The surface that this antibody Fv covers on the divalent-cation tolerance protein CutA is largely helical, with neighbouring loops at its edges. It mixes charged side chains, many of them basic, with nonpolar leucine, alanine and valine.

CutA sequence: MSARLVVLCASNSEEEARRIARAVVGKQLAACVNIVPGATSIYRWEGAIEEASEWLLLMKTTAAAYPHLEREIRALHSYSVPEIIALPIERGAESYLSWMDAGTVTGDAT

Starting Fv: VH: QVQLVQSGAEVKKPGASVKVSCKASGYNFTQLYMHWVRQAPGQGLEWMGYIYPEDGYTKYNEKFKGKATMTSDTSASTAYMELSSLRSDDTAVYYCARRGTIIAALDYWGQGTTVTVSS VL: DIVMTQSPSTLSASVGDRVTITCKASQSISDDLAWYQQKPGKAPKLLISDASSLQSGVPSRFSGSGSGTEFTLTISSLQPDDFATYFCQQYYKPPYTFGQGTKLEIK

Computed backbone of the complex, before any changes:
């Protein structure tokens, strides 16, 4: 039984966000990705405070799929240090959680 | 059976271009990245870039931007790499190799295509 | 770019020897490392993925270990068929760089 995760990822363009989302869902590395526009990111980078408009991706996946999910994001993401963090799903509707499990790879052969 | 079959050896003059093909079989061509790797005579392996055939997205090693153009024809399950403005230092063996999803390394390779640029 | 440095560049050993080849990354690559074997005139062949996972059909005398920045390929009892050049490659992030290679020569 694999833990269920929500993975947060930020992208600097809608095109990139959609490309990532389609790839990870199509490869069953995530069951679903929500893309939320309108994020304002404020962060320190190379000694300065910077601000960017971003798209937030909320990816629903499992611990078994997570290593492959992260690799896929890194293959497609434009940032050298992309935001990729996972949060455990403590509770969820059983039918939705079962749907997530069925929609993601298990890491088993074939 | 997964198989990658590349086009035959090419001899070209400086300034010409060449297009190498890589025909895939035994898996769903559109779902996996196809990578290209260069090996100059007596040298190591050098990653050139990849194409994702589903939507044609490419990512290149910066060294090869402007030199290499990667495309694919999904109806023929074939990836292509074109090298432009050939120089003698483009002489190498060029491999296609696929990247799996679970096995994320390059698990299947073409036999290689030798491109010779004679001055 | 992540620089992959292999050592040694050339290794001479006898049949039956235990040999170790190392690969060092210029920054952490987690476990995203592959080892390939290449014989003269042939395409590379994947031996190990994810630092330690042996590819199907590869003899059990091959093993990989390491994570982060330092990785090893070990052949526990060298066989004549193991004469080849060995490459590591990181696939943590593009560009997916290779080590310079280690030529294994059998005495």
């Amino acid at each position: 039984m694999s833990a269920r995760l929500v993975v947060l990822c930020a992208s600097n363009s809608e095109e990139e966000a959609r490309r990532i989302a389609r790839a990870v869902v199509g490869k069953q590395l995530a069951a679903c990705v929500n893309i939320v526009p309108g994020a304002t990111s404020i962060y320190r980078w190379e000694g300065a405070i910077e601000e960017a408009s971003e798209w937030l991706l909320l990816m629903k996946t499992t611990a078994a799929a997570y290593p492959h999910l992260e690799r896929e994001i890194r293959a497609l993401h434009s940032y050298s240090v992309p935001e990729i963090i996972a949060l455990p799903i403590e509770r969820g509707a059983e039918s939705y959680l079962s749907w997530m499990d069925a929609g993601t790879v298990t890491g088993d052969a074939t | 059976q997964v198989q990658l079959v590349q086009s035959g050896a090419e001899v070209k003059k400086p300034g010409a271009s060449v297009k190498v093909s890589c025909k895939a079989s035994g898996y769903n061509f559109t779902q996996l990245y196809m990578h290209w790797v260069r090996q100059a005579p007596g040298q190591g392996l050098e990653w050139m870039g990849y194409i994702y055939p589903e939507d044609g997205y490419t990512k290149y090693n910066e060294k090869f931007k402007g030199k290499a153009t990667m495309t694919s024809d999904t109806s023929a399950s074939t990836a292509y790499m074109e090298l432009s403005s050939l120089r003698s230092d483009d002489t190498a063996v060029y491999y296609c190799a696929r990247r799996g999803t679970i096995i994320a390394a390059l698990d299947y390779w073409g036999q290689g295509t030798t491109v010779t640029v004679s001055s | 770019d992540i620089v992959m440095t292999q050592s040694p560049s050339t290794l001479s050993a006898s049949v039956g020897d235990r040999v170790t080849i190392t690969c060092k990354a210029s920054q952490s690559i987690s476990d995203d490392l592959a080892w390939y074997q290449q014989k003269p005139g042939k395409a590379p062949k994947l031996l190990i993925s994810d630092a330690s996972s042996l590819q199907s059909g590869v003899p059990s005398r091959f093993s990989g270990s390491g994570s982060g920045t330092e990785f090893t390929l070990t052949i526990s009892s060298l066989q004549p068929d193991d004469f080849a050049t060995y490459f590591c490659q990181q696939y943590y992030k593009p560009p997916y760089t290779f080590g310079q290679g280690t030529k294994l020569e059998i005495k």

Nothing here has been measured: the structures and outcomes are all computed predictions. Numbering runs sequentially along each chain and follows no antibody scheme. Each mutant is compared with the parent, meaning the best design so far.

At the start, the heavy-chain loops reach CutA R19, K27, L29, V105 and the helix running from H68 to L76. Light-chain D32 forms salt bridges with CutA R71 and R74, and light-chain D50 also pairs with R71.

If light-chain K93Q is introduced, predicted binding stays about the same. The CDR-L3 lysine donates a hydrogen bond to the backbone of CutA S80, whereas glutamine only grazes that residue. The bond appears to be worth little, and the parent is unchanged.

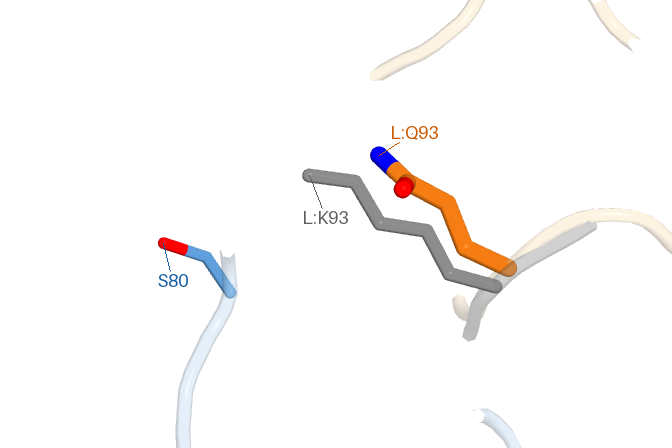
Light-chain K93Q beside CutA S80, with the old side chain gray, the new one orange and the target blue. These views use one predicted model apiece and draw its polar contacts as dashes; the text follows the consensus of the predictions, so the two can differ.

The heavy-chain L32Y/Y50F mutant is predicted to bind more avidly than the parent. In CDR-H1, L32 has no steady contact, while the longer tyrosine hydrogen-bonds to the backbone of CutA A109. In CDR-H2, F50 lacks the hydroxyl that bonded to the CutA A75 backbone, and heavy-chain K59 takes up that role. Heavy-chain Y33 and T101 also gain contact with CutA K27. Neither swap can be credited alone, and both are carried forward.

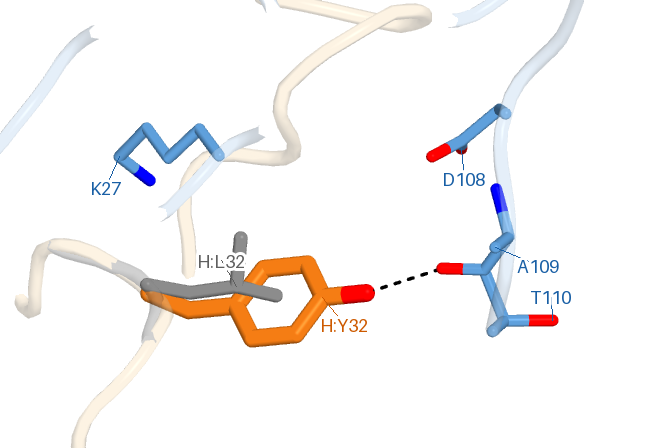
Heavy-chain L32Y with CutA K27, D108, A109 and T110.

Of the parent and the heavy-chain Y52N mutant, the better predicted binder is the mutant. The CDR-H2 tyrosine rests against CutA K27, but asparagine makes no lasting contact. Heavy-chain Q31 gains a hydrogen bond to the CutA G26 backbone, while heavy-chain T101 loses its bond to K27. These contacts do not readily explain the gain. The mutant becomes the parent.

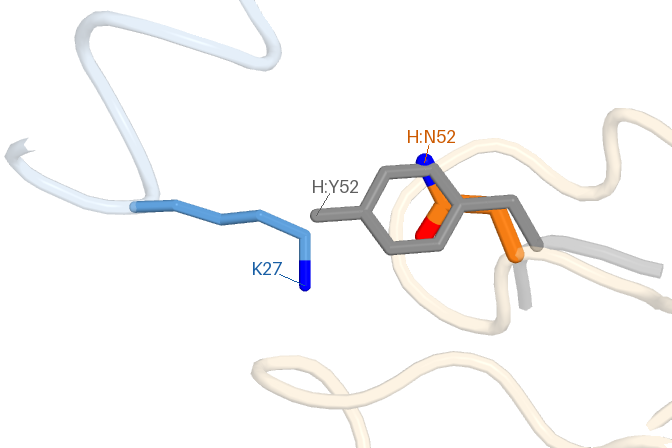
Heavy-chain Y52N beside CutA K27.

Predicted consequence of heavy-chain Y32L/I102L: preserved binding. Leucine at 32 gives up the contacts with CutA D108 and A109. In CDR-H3, I102 lies against CutA H68 and V105 through D108, with backbone hydrogen bonds to H68 and D108; leucine keeps only the packing against H68 and V105. The losses cost surprisingly little, and the parent stays.

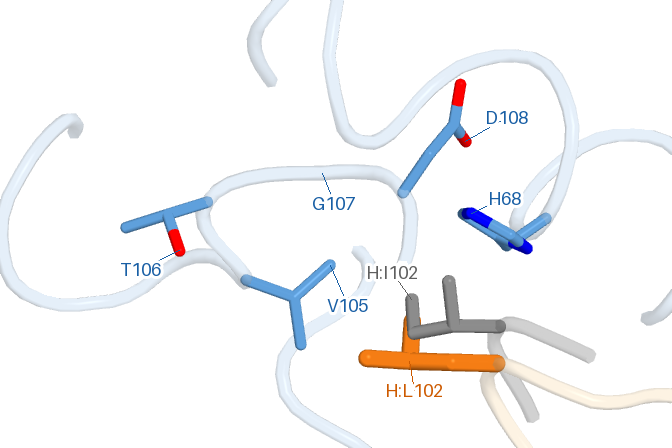
Heavy-chain I102L with CutA H68 and V105 through D108.

If heavy-chain I102F and light-chain Y91Q are introduced together, binding is predicted to improve. Phenylalanine loses the backbone hydrogen bonds of isoleucine but keeps its packing partners and adds CutA L29, plausibly because the broad ring spans more of this patch. In CDR-L3, glutamine only brushes CutA R71, where tyrosine lay against it. Elsewhere, heavy-chain Y32 shifts its hydrogen bond to CutA D108, and heavy-chain K59 and light-chain K93 bond to the backbone of CutA H77 and S80, respectively. The credit belongs to the pair, and both swaps enter the parent.

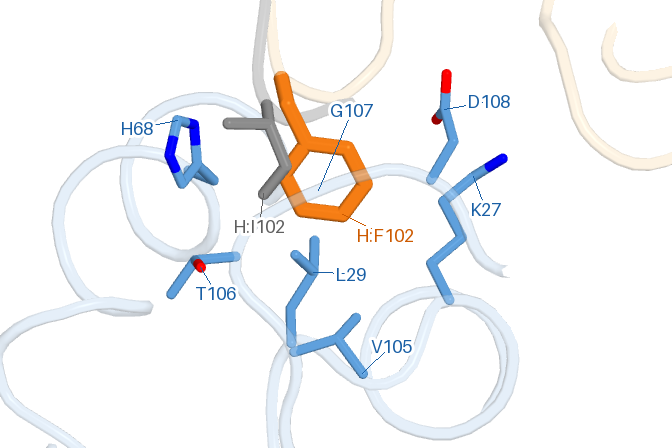
Heavy-chain I102F with CutA K27, L29, H68 and V105 through D108.

The heavy-chain Y57D mutant is expected to bind less avidly than the parent. The CDR-H2 tyrosine lies against both CutA R19 and L76. Aspartate forms a salt bridge with R19 but leaves L76, and heavy-chain K59 loses its bonds to the CutA backbone. The new charge pair apparently cannot replace what the ring provides.

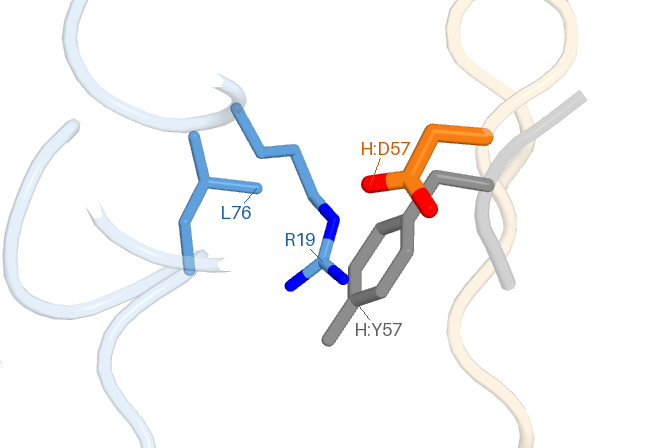
Heavy-chain Y57D with CutA R19 and L76.

Between the parent and the light-chain Y92G/Y96R mutant, the prediction favors the parent by a wide margin. Glycine keeps the backbone hydrogen bond to CutA R74 but has no side chain to lay against it. Also in CDR-L3, Y96 skims CutA A75, and its replacement brings a positive charge near CutA R71 with little contact. Lost packing, a looser loop and repulsion could all contribute.

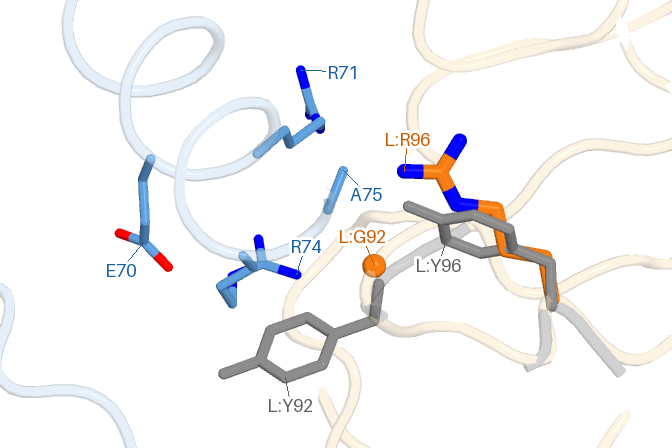
Light-chain Y92G/Y96R with CutA E70, R71, R74 and A75.

Modelled consequence of light-chain Y92F: binding is preserved. Like tyrosine, phenylalanine lies along CutA R74 and bonds to it through the backbone. The hydroxyl therefore seems dispensable, and the parent keeps Y92.

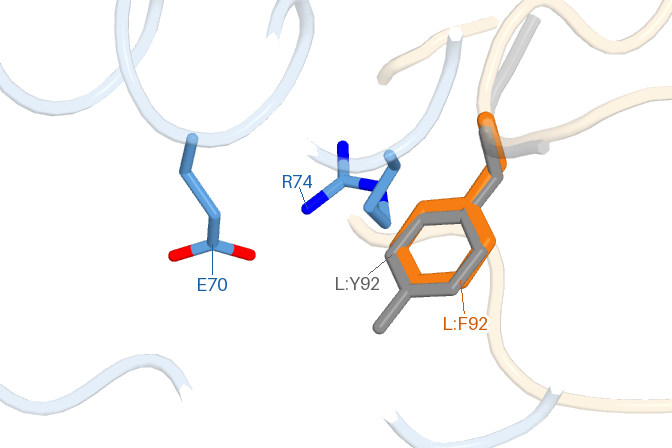
Light-chain Y92F with CutA E70 and R74.

If heavy-chain Y33E is introduced, binding is expected to weaken. This CDR-H1 tyrosine sits against CutA K27, E72 and L76 and hydrogen-bonds to E72. Glutamate trades all that for a salt bridge to K27, while placing its negative charge close to E72. Repulsion and lost packing probably outweigh the bridge.

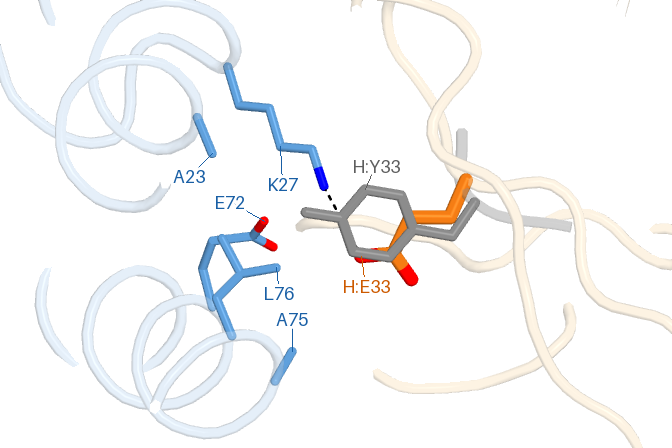
Heavy-chain Y33E with CutA A23, K27, E72, A75 and L76.

The heavy-chain Y33N/K59V mutant is predicted to bind about as well as the parent. Asparagine replaces the tyrosine contacts with a hydrogen bond to CutA K27. In CDR-H2, valine cannot make the lysine's bonds to the backbone of CutA A75 and H77. In this pairing at least, neither the ring nor the lysine is essential, which suggests that charge is part of the trouble with glutamate at 33. Neither swap is kept.

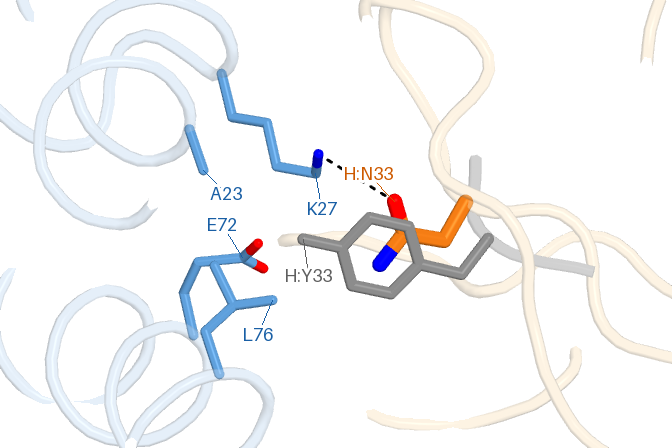
Heavy-chain Y33N with CutA A23, K27, E72 and L76.

Of the parent and the heavy-chain F50I/F102D mutant, the parent is by far the better predicted binder. In the parent, F50 has settled against CutA A75, a contact that isoleucine does not hold. Aspartate at 102 retains only CutA H68 from the broad patch under the phenylalanine. Heavy-chain Y32 and T101 also let go of CutA D108 and L29, respectively. Removing nonpolar cover at both positions is the likely cause.

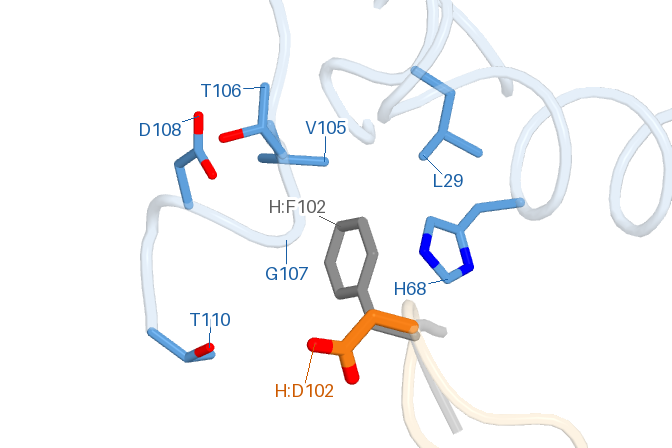
Heavy-chain F102D with CutA L29, H68, V105 through D108 and T110.

Computed consequence of heavy-chain Q31G/F102G: weakened binding. Position 31 in CDR-H1 bonds to CutA K27 through its backbone, and glycine does the same. Glycine at 102 gains a backbone bond to CutA H68 but loses all of the ring's packing. The contacts point to 102 as the larger loss, although the swaps are not separated.

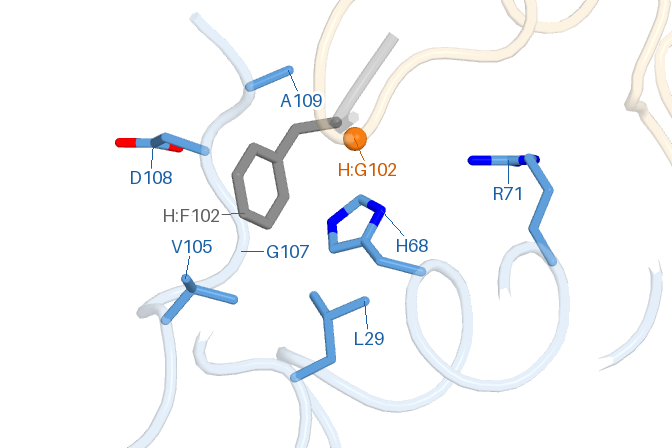
Heavy-chain F102G with CutA L29, H68, R71, V105 and G107 through A109.

If heavy-chain F102D is introduced alone, predicted binding weakens. Aspartate makes only glancing contact with CutA H68, R71 and D108, and heavy-chain T101 again leaves CutA L29. A short, charged side chain seems ill suited to a patch containing L29, V105 and the acidic D108. The drop is smaller than with F50I/F102D, which suggests that F50I adds a cost in that pair.

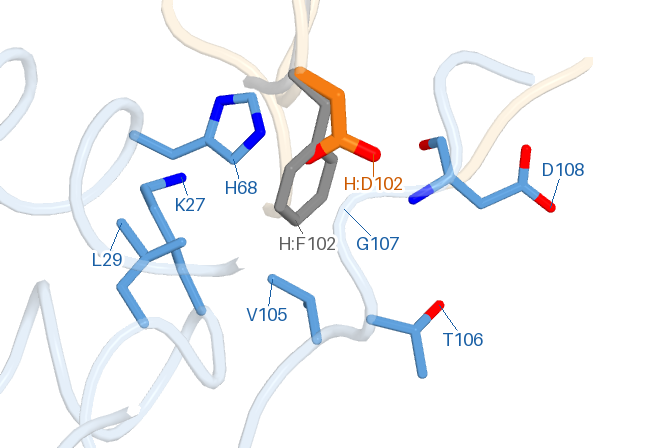
Heavy-chain F102D with CutA K27, L29, H68 and V105 through D108.

The mutant combining heavy-chain F102I with light-chain D32E is expected to bind about as well as the parent. Isoleucine loses CutA L29 but covers the rest of the patch and makes backbone bonds to H68, R71 and D108. In CDR-L1, glutamate keeps the salt bridges to CutA R71 and R74 and adds packing against R71, while light-chain D50 loses its bridge. Gains and losses may cancel, and the parent is retained.

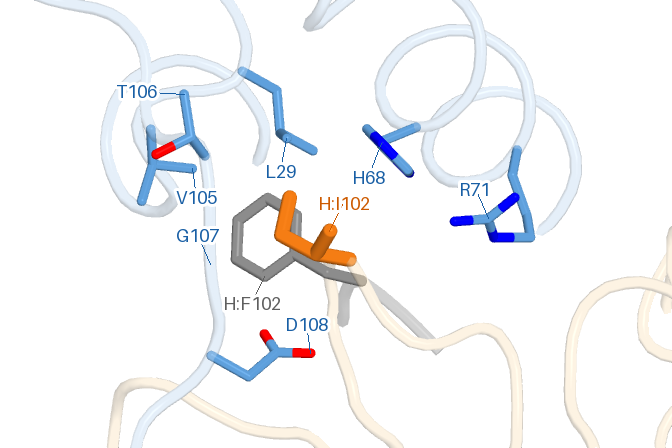
Heavy-chain F102I with CutA L29, H68, R71 and V105 through D108.

Between the parent and the heavy-chain Y33E/F102L mutant, the better modelled binder is the parent. Glutamate again pairs with CutA K27 at the price of sitting near E72, and leucine covers only CutA H68 and V105. Y33E is unfavorable by itself, so the result need not mean that leucine does harm.

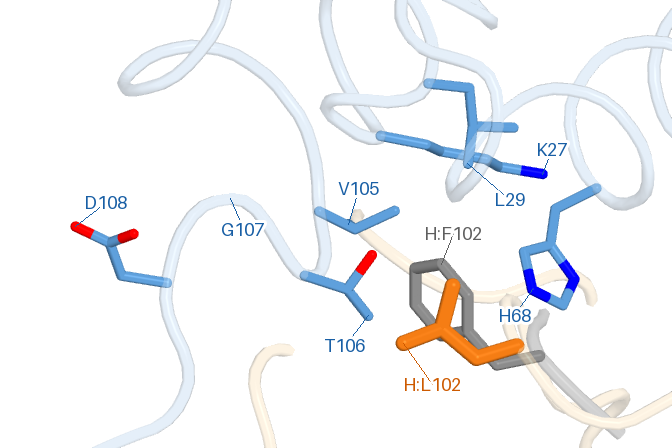
Heavy-chain F102L with CutA K27, L29, H68 and V105 through D108.

Predicted consequence of heavy-chain Y33R: weakened binding. Arginine keeps the contact with CutA L76 and forms a salt bridge to E72, but its positive charge lies close to K27. This mirrors glutamate: between oppositely charged target residues, either charge appears to attract one and repel the other.

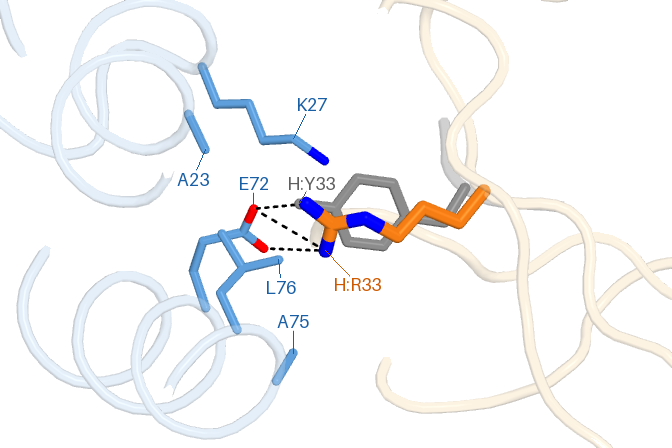
Heavy-chain Y33R with CutA A23, K27, E72, A75 and L76.

If heavy-chain R99D and light-chain Y92W are introduced together, binding is predicted to weaken. In CDR-H3, R99 lies against CutA R71 despite their like charges, and aspartate turns this into a salt bridge. Tryptophan keeps the tyrosine's contacts with CutA R74. These local contacts do not explain the decline, which may instead reflect heavy-chain Q31 and Y32 losing their hold on CutA K27 and D108.

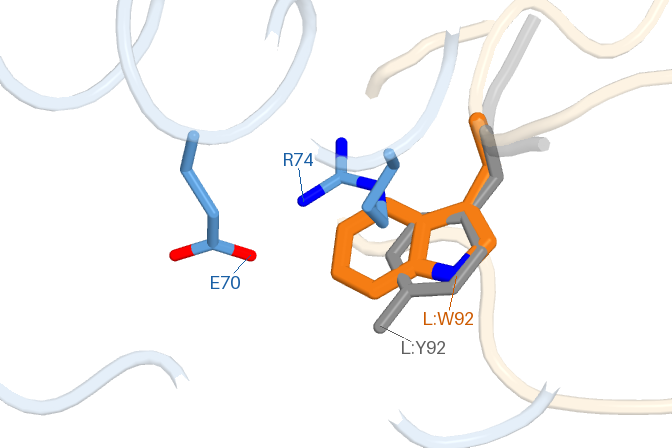
Light-chain Y92W with CutA E70 and R74.

The heavy-chain Y32S/Y57T mutant is expected to bind less avidly than the parent. Serine loses the packing and hydrogen bond with CutA D108 and merely skims K27. Threonine keeps CutA R19 but not L76. Either swap could be responsible, though the loss of L76 echoes Y57D.

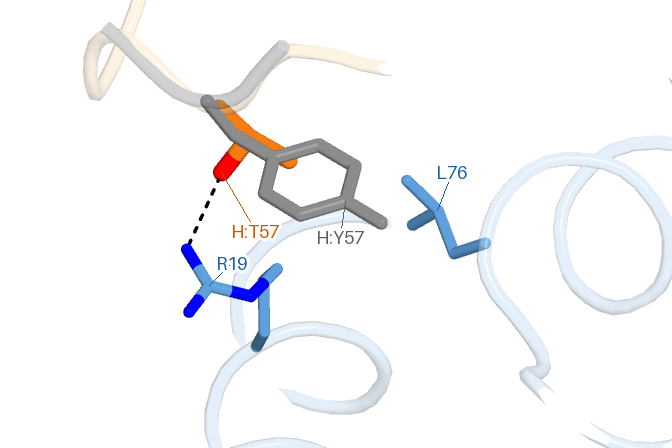
Heavy-chain Y57T with CutA R19 and L76.

The best design overall carries heavy-chain L32Y/Y50F/Y52N/I102F and light-chain Y91Q. It is predicted to bind far better than the starting Fv, and its interface is modelled with confidence.

Final Fv: VH: QVQLVQSGAEVKKPGASVKVSCKASGYNFTQYYMHWVRQAPGQGLEWMGFINPEDGYTKYNEKFKGKATMTSDTSASTAYMELSSLRSDDTAVYYCARRGTFIAALDYWGQGTTVTVSS VL: DIVMTQSPSTLSASVGDRVTITCKASQSISDDLAWYQQKPGKAPKLLISDASSLQSGVPSRFSGSGSGTEFTLTISSLQPDDFATYFCQQQYKPPYTFGQGTKLEIK

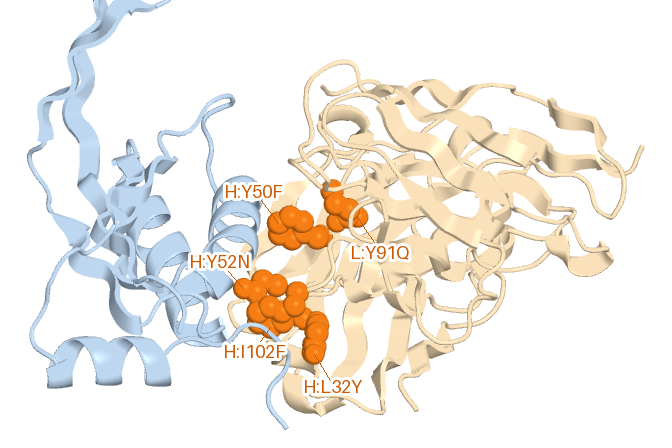
The whole final complex, with CutA pale blue, the Fv pale orange and the side chains that differ from the start as orange spheres.

Against this face of CutA, the predictions favor a bulky nonpolar side chain at heavy-chain 102 to cover the target's H68 and V105. Phenylalanine also reaches L29, and isoleucine does about as well alongside light-chain D32E. Heavy-chain 33, between CutA K27 and E72, is best left uncharged, as tyrosine or, when paired with K59V, asparagine. Tyrosine is favored at heavy-chain 57, where it spans CutA R19 and L76, and asparagine is preferred to tyrosine at heavy-chain 52. Heavy-chain Y32 against CutA D108, heavy-chain F50 against CutA A75 and light-chain Q91 are supported only by combined swaps.

On the light chain, the favored designs meet CutA R71 and R74 with an acidic residue at 32 and lay tyrosine or phenylalanine at 92 against R74. The predictions argue against either charge at heavy-chain 33, aspartate or probably glycine at heavy-chain 102, short side chains at heavy-chain 57, and the light-chain Y92G/Y96R pair. They also disfavor giving up a well-seated aromatic ring for the sake of a new salt bridge.